The target is acylphosphatase from Lactobacillales.

Target sequence: MRKKLVFHGKLSEGGVKYVAQRYAMQFHLTGVSSRGPEGTVVAEVQGNEDAIDQFKKKMAAGNQFFSVDKIDEETIPEIDEKMFRIG

Starting minibinder: MTAKELKERLQEISDNVMDSLARKLDNAEDRGDEEAAKKVKAIIKALRKIFRALRKEIEKLEAEEAQ

Computed backbone of the complex, before any changes:
């Protein structure tokens, strides 16, 4: 399954796209993270549904660099890919 | 160039720099290099302050352009 996730919160200070890549790799997800509009970060994640849920929980927890207030999600078509890249 | 355009460019620069430093910090921690990790953390802290100050100034310019 593939989902588009839009992260809202205090995400402007950078490093968030790399953290998304690290967590995606930890949970064996493919996809892409990119800077979205109005300070958001967008992640497309593809893989097992439980792994996507774990990814969402890790991102929602935040860290010393960012906090997440809301995650918008949408199921989107799968694509043929082998890695998680930063966009 | 408008203040909004400058703010977008600052966001791009800060993202690229901070993503790279976050990776360097992880790599240092993964190999147990405590000295390198301490140096990278200090650089991250300093740059966050610099980028935050620049963003505030650009936002002031943005407000002035709206007048």
């Amino acid at each position: 399954m593939r989902k588009k996730l839009v992260f809202h919160g205090k995400l402007s200070e950078g490093g968030v796209k790399y953290v998304a890549q690290r967590y995606a790799m930890q949970f064996h997800l493919t996809g892409v993270s990119s800077r979205g509009p109005e300070g958001t970060v967008v992640a497309e994640v593809q893989g097992n549904e439980d792994a996507i849920d774990q990814f969402k929980k890790k991102m929602a927890a935040g860290n010393q660099f960012f906090s997440v207030d809301k995650i918008d999600e949408e199921t989107i078509p799968e694509i043929d890919e082998k890695m998680f890249r930063i966009g | 160039m408008t203040a909004k355009e400058l703010k977008e460019r600052l966001q791009e620069i800060s993202d690229n720099v901070m993503d790279s430093l976050a990776r360097k910090l992880d790599n240092a921690e993964d190999r147990g290099d405590e000295e390198a990790a301490k140096k990278v953390k200090a650089i991250i802290k300093a740059l966050r302050k610099i980028f935050r100050a620049l963003r505030k100034e650009i936002e002031k310019l943005e407000a002035e352009e709206a007048q």

All structures and binding effects here are predicted from computer models, not measured.

## Step 1: Ser14 and Ala22

The binder gets isoleucine in place of Ser14, which grazes target Ser12 and Gly14, and glutamate in place of Ala22, which rests against target Tyr18. When it comes to this pair, predicted binding improves, and both mutations carry forward. Their contacts hardly change, leaving the gain unexplained.

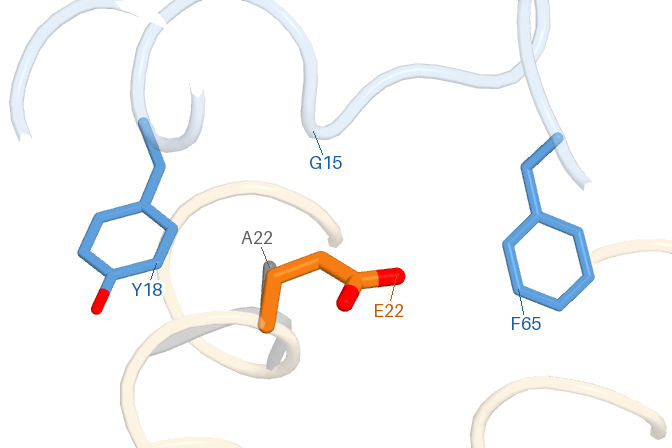
Glutamate in place of Ala22, with the old side chain gray, the new one orange, and target Gly15, Tyr18 and Phe65 blue. In every panel, a dashed line is a polar contact in that particular model; the text counts only contacts that most of the models share.

## Step 2: Glu22 and Asp26

Next come histidine in place of Glu22 and threonine in place of Asp26. Both old residues touch target Tyr18; Asp26 also hydrogen-bonds to it and forms a salt bridge with target Arg22. In predicted binding, this is neither a clear gain nor a loss, and neither mutation stays. His22 hydrogen-bonds to the target backbone at Glu13 and Gly14, perhaps offsetting the polar contacts Thr26 gives up.

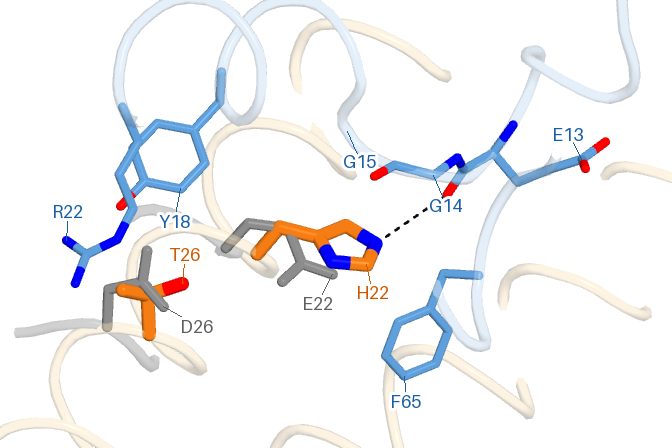
Histidine in place of Glu22 and threonine in place of Asp26, with target Glu13, Gly14, Tyr18 and Arg22.

## Step 3: Arg23 and Asp26

This step puts methionine in place of Arg23, which touches target Tyr18 and hydrogen-bonds to target Gln21, and glutamate in place of Asp26, the partner of target Tyr18 and Arg22. This binder is predicted to fall far short of the best design so far. Met23 touches target Arg22, but Glu26 finds no lasting partner: keeping a charge does not guarantee keeping its salt bridge.

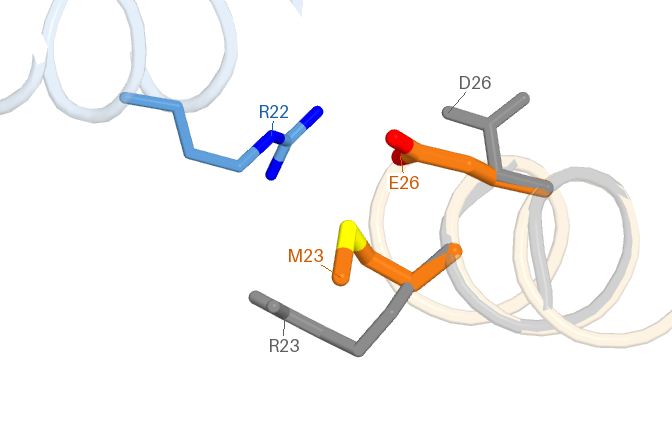
Methionine in place of Arg23 and glutamate in place of Asp26 near target Arg22, with the old binder overlaid on the new pose.

## Step 4: Gln11 and Arg48

Asparagine goes in place of Gln11, which hydrogen-bonds to the backbone of target Ser12, and lysine in place of Arg48, which pairs with target Glu13. With these mutations, predicted binding gets much worse. Asn11 loses steady contact, while Lys48 bonds to the backbone of target Phe65 but lacks the salt bridge. Shorter reach may hurt at either position.

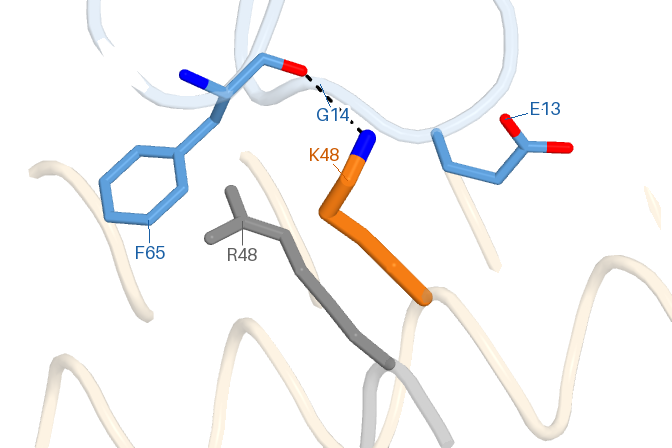
Lysine in place of Arg48, with target Glu13, Gly14 and Phe65.

## Step 5: Asp26

The sole mutation is tyrosine in place of Asp26, which bonds to target Tyr18 and Arg22. In terms of predicted binding, it is a step backward. The ring lies against both residues but loses the hydrogen bond and salt bridge, apparently a poor trade in this setting.

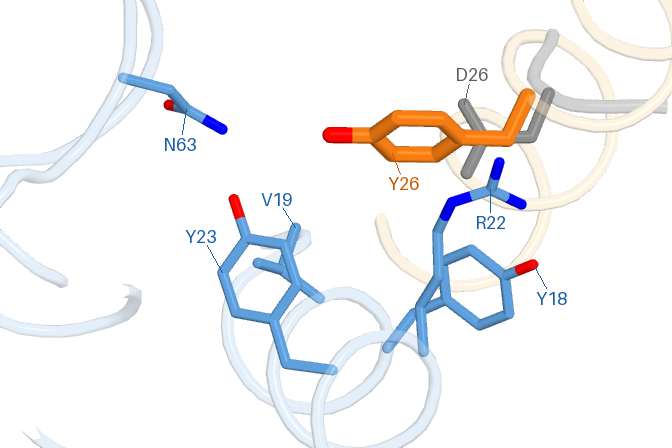
Tyrosine in place of Asp26, with target Tyr18, Val19, Arg22 and Asn63.

## Step 6: Asp15 and Glu22

The binder takes leucine in place of Asp15, which touches target Lys17 and pairs with target Arg35, and glutamine in place of Glu22, beside target Tyr18. It is predicted to badly underperform the best design so far. The model finds no reliable placement, so new contacts are unknown. Removing a negative charge beside two positive residues is a plausible cause.

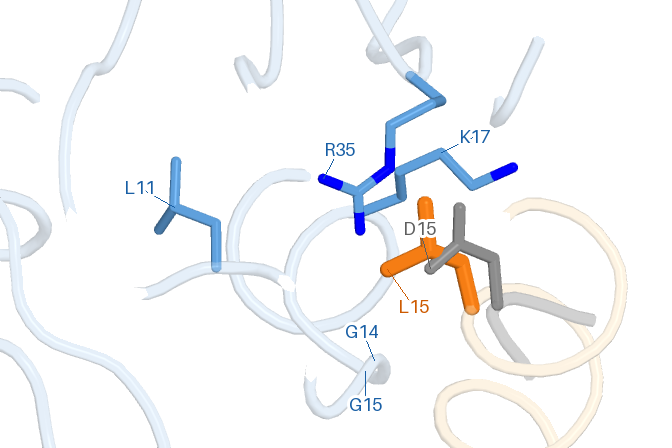
Leucine in place of Asp15, overlaid on the earlier design's pose, with target Lys17 and Arg35.

## Step 7: Met18 and Asp19

Tyrosines go in place of Met18, which lies on target Gly14, and Asp19, which pairs with target Lys17 and bonds to the backbone of target Tyr18. Here, predicted binding drops sharply. The placement is again uncertain; two bulky rings may not fit so close to the target's backbone.

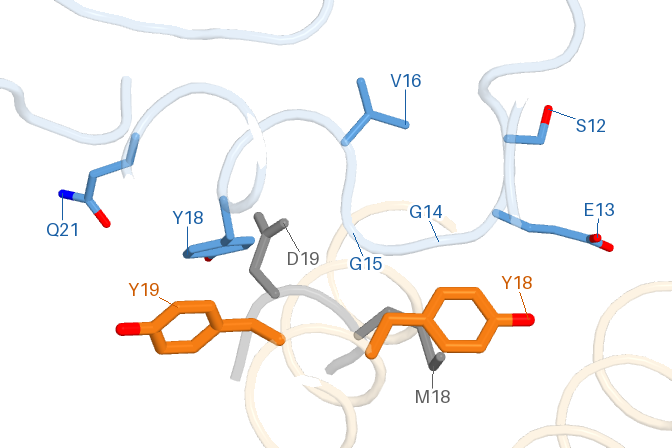
Tyrosines in place of Met18 and Asp19, with target Gly14, Gly15 and Tyr18.

## Step 8: Ile14

Now comes asparagine in place of Ile14, which only brushes the target loop from Ser12 to Gly14. For predicted binding, this is a large setback. Asn14 hydrogen-bonds to the backbone of target Ser12, but the binder shifts: Met18 leaves target Gly14, and Asp19 loses its backbone bond to target Tyr18. The rearrangement probably costs more than the new bond earns.

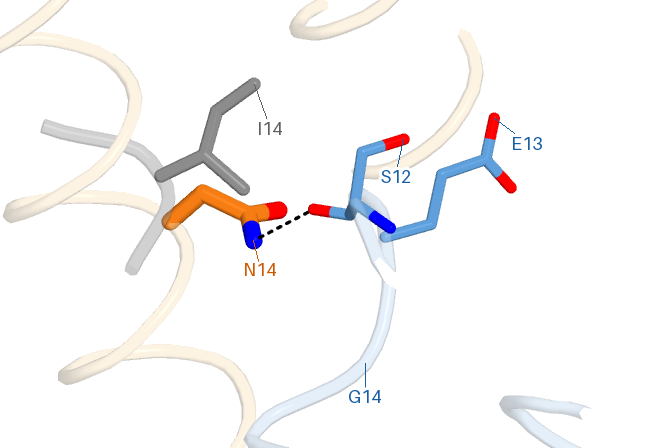
Asparagine in place of Ile14, with target Ser12, Glu13 and Gly14.

## Step 9: Gln11 and Arg55

Glutamate in place of Gln11 and serine in place of Arg55 change two residues that hydrogen-bond to the backbone of target Ser12. The resulting binder trails the best design so far by a wide predicted margin. Both bonds vanish, probably because glutamate lacks glutamine's hydrogen-bond donor and serine lacks arginine's reach.

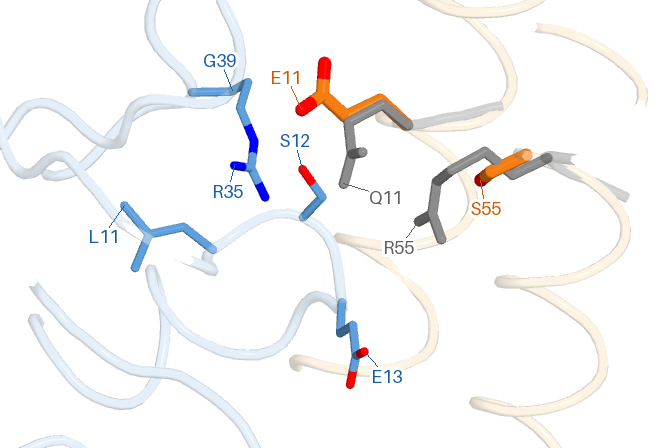
Glutamate in place of Gln11 and serine in place of Arg55, with target Ser12 and Arg35.

## Step 10: Ala36

Leucine goes in place of Ala36, a second-helix residue with no lasting target contact. Predicted binding stays about where it was, and alanine remains. Leucine makes no steady contact either, and likely sits too far away to matter.

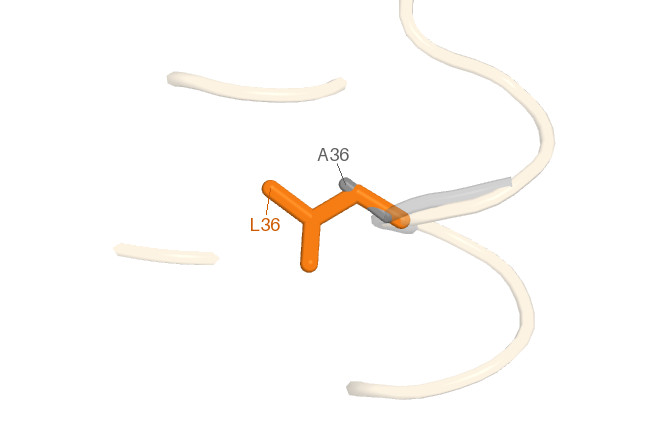
Leucine in place of Ala36, with no target residue close enough to draw.

## Step 11: Glu22 and Lys24

Alanine returns in place of Glu22, against target Tyr18, along with glutamine in place of Lys24, which has no steady target partner. In terms of predicted binding, this is an improvement, and both mutations carry forward. Ala22 touches target Tyr18 and Phe65, and binder Asp30 gains a salt bridge to target Arg22. A small nonpolar group may suit these rings, though Gln24, still without target contacts, could contribute indirectly.

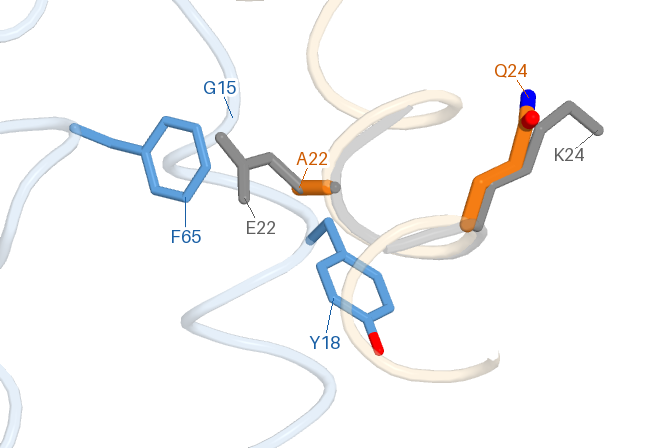
Alanine in place of Glu22 and glutamine in place of Lys24, with target Gly15, Tyr18 and Phe65.

## Step 12: Lys41

This step puts glutamine in place of Lys41, which has no stable hold on the target. The binder roughly matches the best design so far in predicted binding, so lysine stays. Gln41 hydrogen-bonds to target Gln64, but may merely be exchanging one bond with water for another with protein.

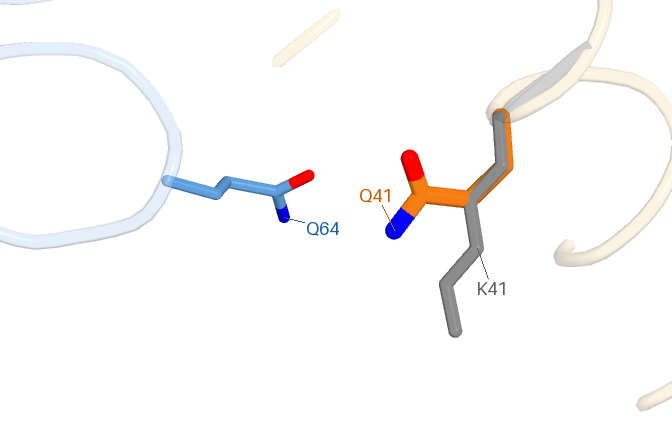
Glutamine in place of Lys41, with target Gln64.

## Step 13: Gln11 and Ile14

Leucine goes in place of Gln11, which contacts target Ser12 and Arg35, and tyrosine in place of Ile14, now against target Glu13. When it comes to this pair, predicted binding gets far worse. Tyr14 keeps that contact, but Leu11 loses both partners. The missing backbone hydrogen bond is a likely cause, although the ring's bulk may also matter.

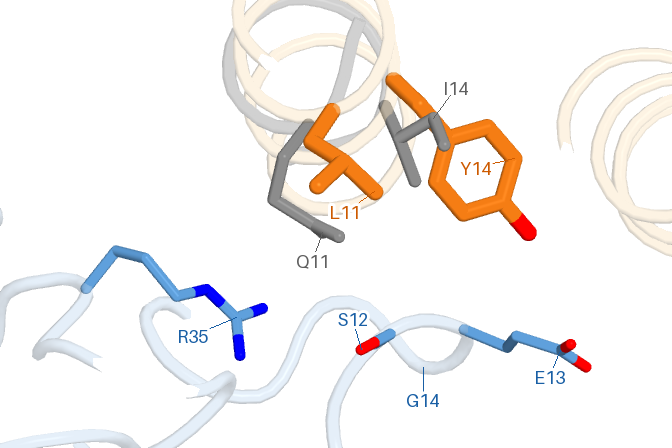
Leucine in place of Gln11 and tyrosine in place of Ile14, with target Ser12, Glu13 and Arg35.

## Step 14: Asp26

The mutation is again tyrosine in place of Asp26, which still bonds to target Tyr18 and Arg22. For predicted binding, it is a step forward, and it is kept. Tyr26 nestles against target Tyr18, Val19, Arg22 and Phe65 and hydrogen-bonds to target Asn63.

This same mutation was a predicted loss in step 5, when the binder had Glu22 and Lys24. Position 22 lies one helical turn away, so the smaller alanine may give the ring room to settle.

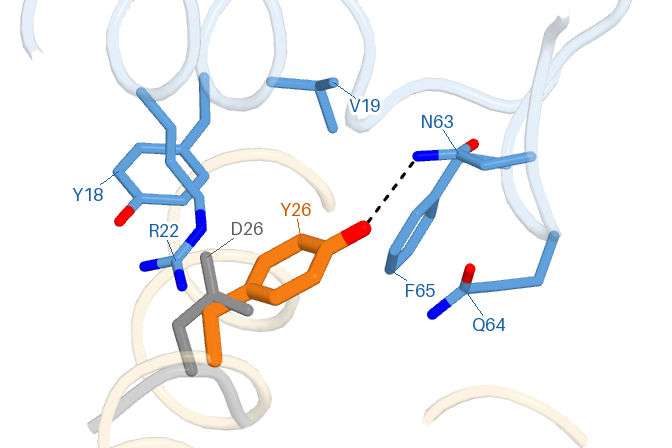
Tyrosine in place of Asp26, with target Tyr18, Val19, Arg22, Asn63 and Phe65.

## Step 15: Asp30 and Arg52

Serine goes in place of Asp30 and histidine in place of Arg52, which form salt bridges with target Arg22 and Glu13, respectively. This binder is predicted to underperform the best design so far. Neither new residue holds on to the target, suggesting that at least one bridge matters.

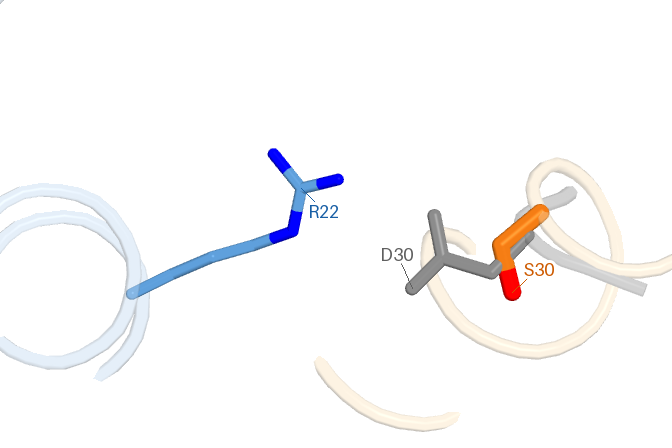
Serine in place of Asp30, with target Arg22.

## Step 16: Arg48

Next is valine in place of Arg48, which pairs with target Glu13 and bonds to the backbone of target Gln64. With this mutation, predicted binding weakens. Valine still touches target Glu13, but its short, uncharged side chain makes neither polar interaction, which likely explains the loss.

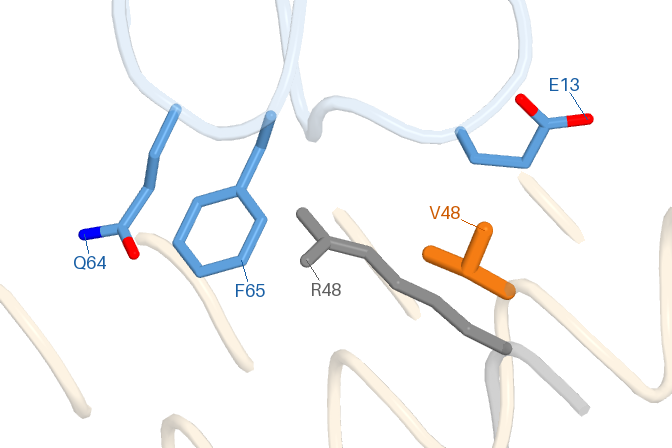
Valine in place of Arg48, with target Glu13, Gln64 and Phe65.

## Step 17: Asp15 and Ile44

Glutamate goes in place of Asp15, which contacts target Lys17 and Arg35, and leucine in place of Ile44, against target Phe65. In terms of predicted binding, this is a step backward. Glu15 forms salt bridges with both positive residues and Leu44 still meets the ring, but binder Met18 loses touch with it. Altered packing may outweigh the added bridge, though neither mutation can be singled out.

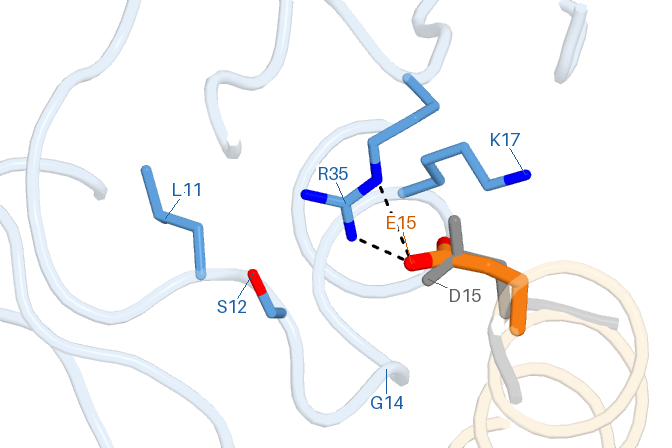
Glutamate in place of Asp15, with target Ser12, Lys17 and Arg35.

## What this target wants

The best design overall comes from step 14, with isoleucine in place of Ser14, glutamine in place of Lys24 and tyrosine in place of Asp26. Its interface is modelled with confidence, and it is predicted to bind far better than the starting design.

Final sequence: MTAKELKERLQEIIDNVMDSLARQLYNAEDRGDEEAAKKVKAIIKALRKIFRALRKEIEKLEAEEAQ

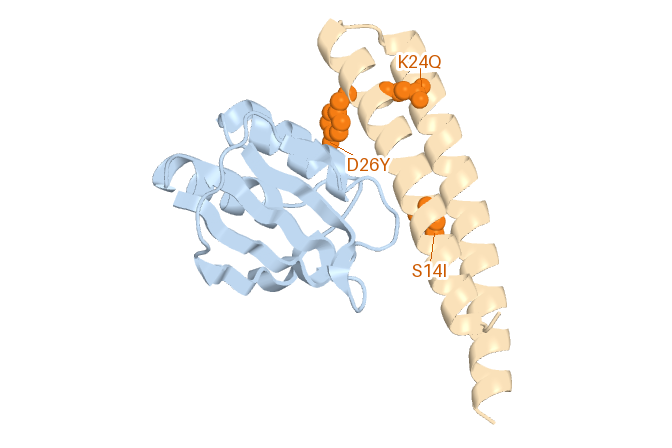
The final complex, with the target pale blue, the binder pale orange, and side chains that differ from the start as orange spheres.

Along the target loop from Ser12 to Gly14, the predictions favor hydrogen-bond donors long enough to reach the backbone, binder Gln11 and Arg55, alongside nonpolar Ile14 and Met18. Around target Tyr18 and Phe65, they favor a small residue at binder position 22 combined with tyrosine at 26, while binder Met18, Leu25 and Ile44 also pack against the phenylalanine.

They also favor complementary charges. Binder Asp15, Asp19 and Asp30 meet target Arg35, Lys17 and Arg22, respectively, and binder Arg48 and Arg52 both meet target Glu13.

On the binder, the predictions argue against asparagine at 14 and valine at 48. Every replacement of Gln11, Asp15, Met18, Asp19 or Arg23 also fares poorly, though always in a double mutation, so individual blame is uncertain. Overall, they favor side chains that fit their neighbors and preserve the surrounding contacts over those that simply add a bond.